Scientist: The target is a transposase IS200-like domain-containing protein from Acidobacteriota: MTEGLHRFYGGNDLHFLTFSCYQRRPLFRNEAYCDLFLKILDRVRRRYRFVVLGYVVMPEHVHLLVSEPQRETLSTAIQALKLGVVRSMQCSSGSVVAAAPRSRESCETWGTPVHPDRFWQARFYDFNVWTERKRIEKLRYIHRNPVERGLVSSPEQWRWSSFRWYLCGEVGPVRIDDTHIMAMKIRPPAA

The starting design is a 65-residue minibinder: QPPRIRIYDDGSGEDNPEYQELLAQMEAIADELEAAGDDEDDDDIVFRLHEEFEDLFERLEEVVQ

The two are predicted to dock like this:
Amino acid sequence: MTEGLHRFYGGNDLHFLTFSCYQRRPLFRNEAYCDLFLKILDRVRRRYRFVVLGYVVMPEHVHLLVSEPQRETLSTAIQALKLGVVRSMQCSSGSVVAAAPRSRESCETWGTPVHPDRFWQARFYDFNVWTERKRIEKLRYIHRNPVERGLVSSPEQWRWSSFRWYLCGEVGPVRIDDTHIMAMKIRPPAA
Amino acid sequence: QPPRIRIYDDGSGEDNPEYQELLAQMEAIADELEAAGDDEDDDDIVFRLHEEFEDLFERLEEVVQ
């Protein structure tokens, strides 16, 4: 276990990832979807054995800073994340009114699994992060994104990012590995 | 040679000249991001470069729909 963490800190295994909702629809304006995404992210990170250093859920897209998975590939882990979110959203949104659906399209939506490329865009991109300098830059970008996009006036006001962990140690739905911070001496963003 | 950026897809854009042009522009932005510093003076530039990169990626996805 400790040996695996050293490989995660060993430099060139970090990834800054971005993936978007289908047709960049603002599906994550629904707060329940944000909470669900982070719950599934924490489950997937344990299953595929990778560390999350930072995250933000934006209305139309997600940014992550993560280590290389110890199990399977990065592509496989991200696909499982996307699929897990879609399947769980179908269960969570099953609280639609008990009245009988009026159309076949409504029934198909409720009873048909949503393929990941109907909720998510099929593609995602990955910046390889090889230096502590770039890790700091990506974390700053992640945490400032809601402010720069005008969603909140300061980073601590956006509940669906890792900023509060770095600011004050607030434990969120996704475990952040602070061992990485100590080894890299990443500074918290200034207020 | 490992690339600084990677797009995970099914390879459907490799024969599309517009896709390839957008990818080349994204790679140029990634080079600028790598060269940018990480101090306070660079934050505005870094944010704009990321936003330009994301805009190009959005256009790239539209080309292959």

How does it sit?

Colleague: A short binder strand pairs with the target strand running from F124 to N128. The binder's first helix meets target F127 and K134, while its second lies across target Y125 and Y141. All structures and outcomes here are computed rather than measured, and may be mistaken.

Scientist: The first trial changes the binder from D to E at position 44. What happens?

Colleague: It is computed to be neutral, so the starting design stays. Neither acid makes a lasting target contact from this loop.

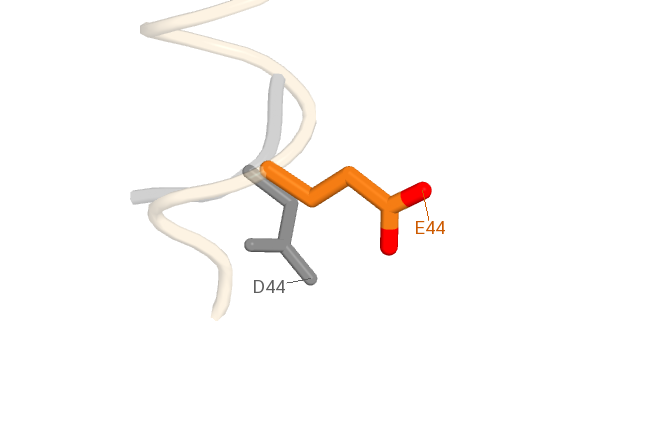
D to E at position 44, old side chain gray and new orange, with no target residue (otherwise blue) near enough to draw. These views use one predicted model apiece and draw its polar contacts as dashes; a bond that most other predictions lack is treated as absent in the text.

Scientist: What about Y to F at position 8, with E to Y at position 61?

Colleague: The pair is computed to be unfavorable. Strand residue F8 keeps its packing but lacks the hydroxyl for hydrogen bonding to target D126. Helix position 61 still touches target Q121, while several contacts with target R123 disappear. Either change could be responsible.

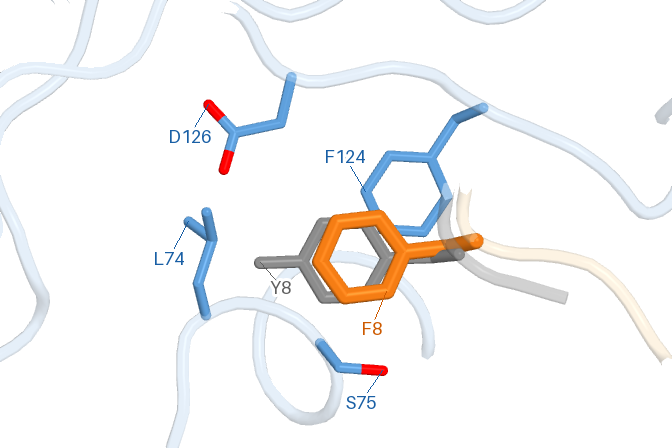
Y to F at position 8, beside target S75, F124 and D126.

Scientist: And F to Y at position 53, with L to M at position 60?

Colleague: Strongly unfavorable, by the computation. In the second helix, Y53 keeps target Y125 but loses F127, and M60 gives up a glancing contact with target R123. A hydroxyl may suit that aromatic patch poorly, though its effect isn't isolated.

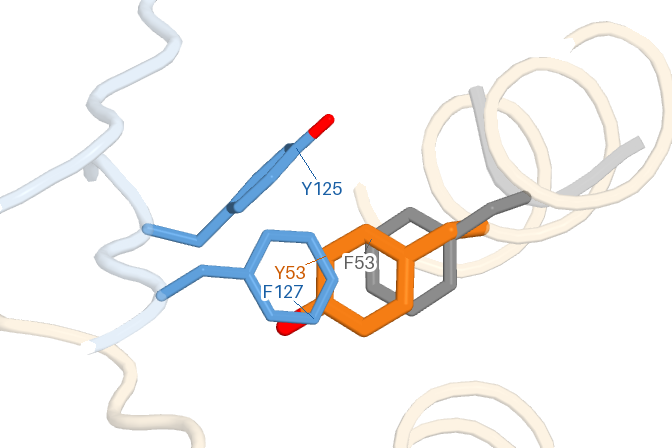
F to Y at position 53, with target Y125 and F127.

Scientist: How does E to D at position 54 fare?

Colleague: This change is computed to be favorable and gives the best design so far. The helix residue keeps its hydrogen bond to target Y141 and swaps target H63 for Y125. The shorter acid seems to place its carboxylate well for both tyrosines.

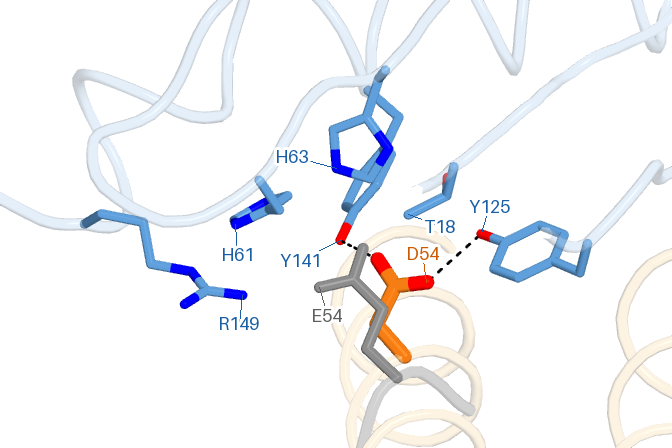
E to D at position 54, near target H63, Y125 and Y141.

Scientist: On that design, what does F to M at position 57 do?

Colleague: It is computed to be very unfavorable. From the second helix, the ring rests against target R123, F124 and Y125. Methionine reaches target T18 but keeps only Y125 of those three, suggesting that a flexible chain cannot replace the broad ring.

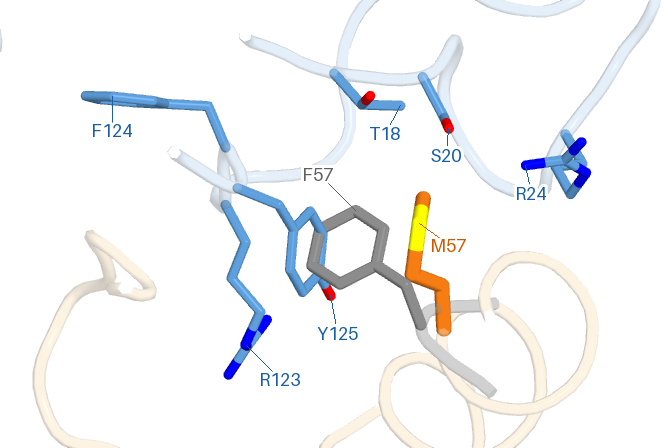
F to M at position 57, among target T18, R123, F124 and Y125.

Scientist: What of D to P at position 43, with E to F at position 58?

Colleague: Together they are computed to be favorable, and both join D54 in the best design so far. Loop position 43 loses its salt bridge to target R140. Helix position 58 loses one to target R24, but its new ring lies against target T18, R24 and H61. Added burial or a stiffer loop could outweigh the lost charge pairs.

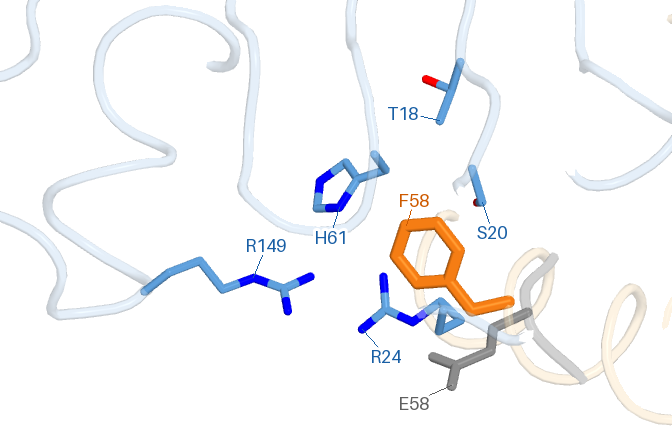
E to F at position 58, with target T18, R24 and H61.

Scientist: Then L to F at position 33, with F to L at position 57?

Colleague: The computed effect is strongly unfavorable. In the first helix, F33 still touches target F127 but loses the backbone hydrogen bond to target K134. L57 holds only target Y125, where the ring also covers T18, R123 and F124. Both losses may contribute.

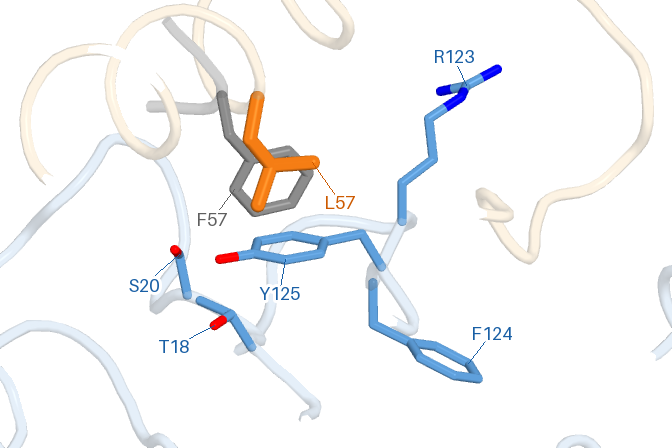
F to L at position 57, facing target T18, R123, F124 and Y125.

Scientist: And F to Q at position 57?

Colleague: That is computed to be highly unfavorable. Glutamine hydrogen bonds to target S20 but retains only the packing against target Y125. One polar bond apparently cannot repay the lost aromatic surface.

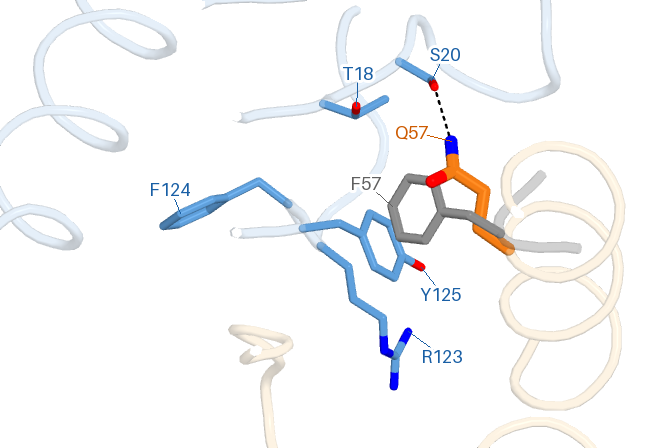
F to Q at position 57, near target S20 and Y125.

Scientist: What comes of F to D at position 58?

Colleague: The change is computed to be unfavorable. Aspartate forms a salt bridge with target R24 but leaves target T18 and H61. Since the binder keeps P43, this suggests the ring is useful in its own right.

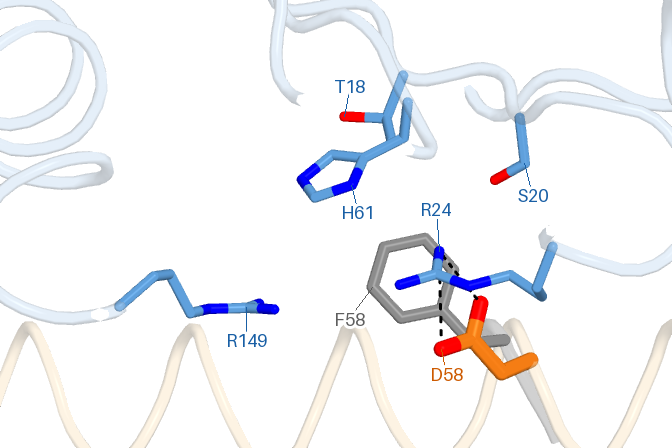
F to D at position 58, beside target T18, R24 and H61.

Scientist: How about D to E at position 54?

Colleague: Going back is computed to be unfavorable. Glutamate keeps target Y141 and reaches H61, H63 and R149, yet both it and binder H50 lose their hydrogen bonds to target Y125. Placement seems to matter more than having extra partners.

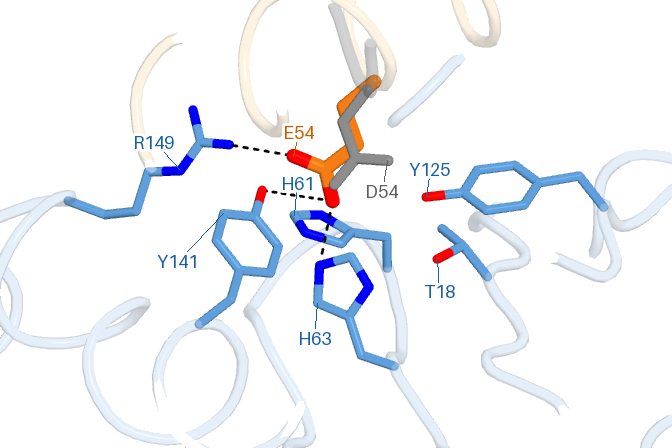
D to E at position 54, among target H61, H63, Y125, Y141 and R149.

Scientist: What does A to L at position 30 do?

Colleague: It comes out unfavorable in the computation. Both side chains touch target F127 from the first helix, but with leucine, binder R4 and L33 lose that ring. The extra bulk may crowd them away.

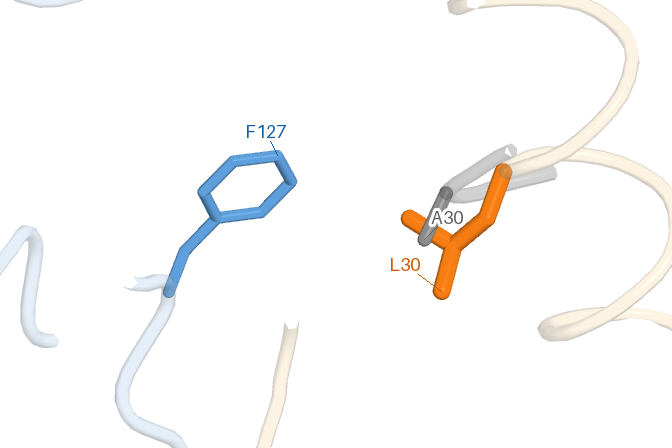
A to L at position 30, next to target F127.

Scientist: And H to K at position 50?

Colleague: This one is computed to be very unfavorable. Lysine keeps this helix position's contacts with target F16, Y125, K138 and Y141 and adds F127, so the local contacts don't explain it. Binder E34 and A36 do lose backbone hydrogen bonds to target K134, perhaps reflecting a shifted fit.

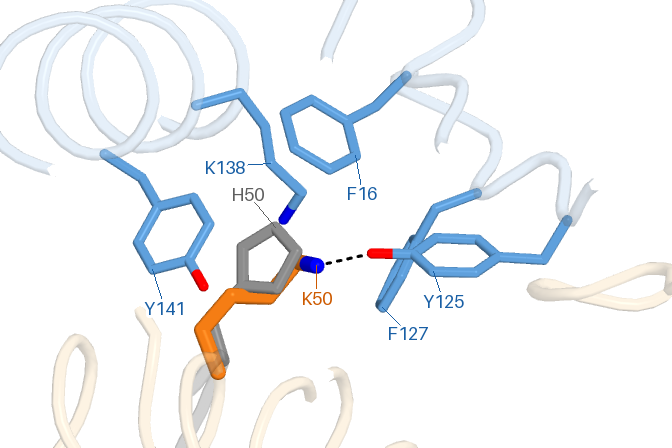
H to K at position 50, among target F16, Y125, F127, K138 and Y141.

Scientist: What about S to Y at position 12, with E to K at position 34?

Colleague: The combination is computed to be unfavorable. Loop position 12 loses its hydrogen bond to target R123. In the first helix, K34 leaves target F127 and only grazes target K134, possibly through charge repulsion. The trial doesn't separate these effects.

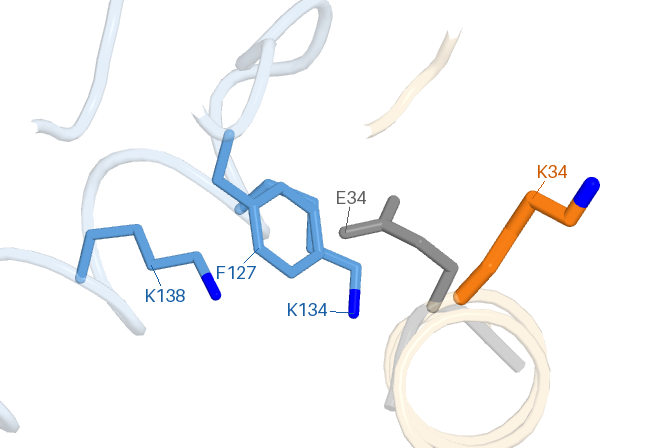
E to K at position 34, with target F127, K134 and K138.

Scientist: And R to S at position 6, with D to Q at position 9?

Colleague: Unfavorable, as computed. Strand residue S6 keeps the backbone pairing with target D126. In the loop, Q9 trades a salt bridge to target R123 for a hydrogen bond, and binder D10 and S12 lose that arginine. A looser hold there is plausibly the cost, though either change may contribute.

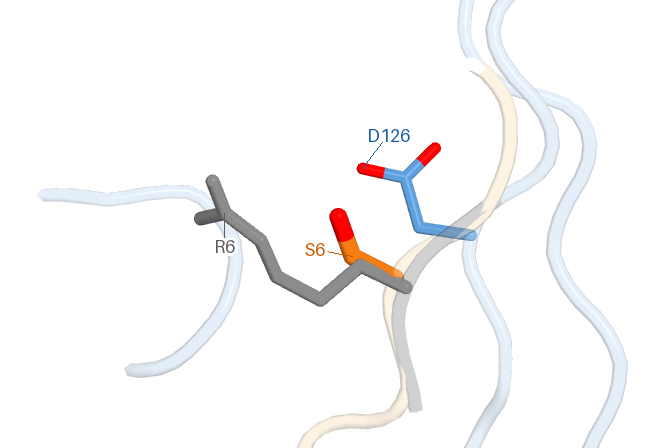
R to S at position 6, opposite target D126.

Scientist: How does E to D at position 51 turn out?

Colleague: It is computed to make little difference, so E51 stays. This helix position exchanges packing against target Y141 for a salt bridge with target R149, apparently an even trade.

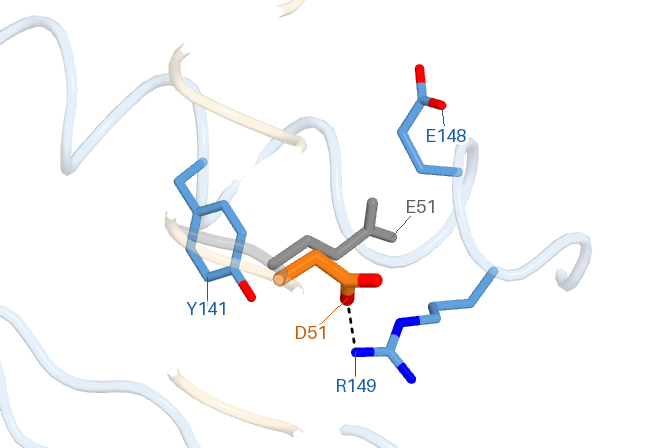
E to D at position 51, near target Y141, E148 and R149.

Scientist: What of F to L at position 53, with F to R at position 57?

Colleague: These are computed to be strongly unfavorable. Binder L53 keeps target F127 but loses Y125. Binder R57 hydrogen bonds to target S20 but loses R123 and F124. Removing both rings probably thins the central packing, although their shares are unknown.

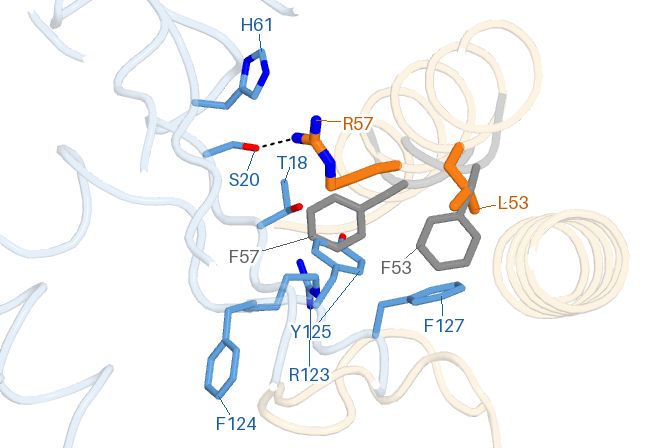
F to L at position 53 and F to R at position 57, with target S20, R123, F124, Y125 and F127.

Scientist: Which design is best overall?

Colleague: The one carrying D to P at position 43, E to D at position 54 and E to F at position 58: QPPRIRIYDDGSGEDNPEYQELLAQMEAIADELEAAGDDEDDPDIVFRLHEEFDDLFFRLEEVVQ

It is computed to be far more favorable than the start, and its interface is predicted with confidence.

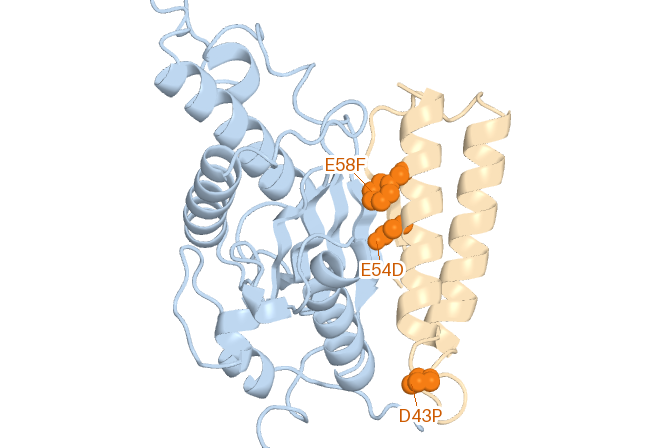
The final complex, target pale blue and binder pale orange, with side chains that differ from the start as orange spheres.

Scientist: So what does this target want from a binder?

Colleague: The predictions favor a strand paired with target F124 to N128, alongside a helix rich in aromatic rings. Binder F57 is the clearest case, since every replacement tried is very unfavorable. Binder F58 covers target T18, R24 and H61, the short acid D54 bridges target Y125 and Y141, and histidine is much preferred to lysine at position 50. Small alanine suits position 30.

With less certainty, because those changes come in pairs, the predictions also favor keeping binder Y8, L33, E34 and F53, and the acidic loop around target R123. They argue against adding bulk at position 30, lengthening the acid at 54, or trading the rings at 57 and 58 for hydrogen bonds or salt bridges.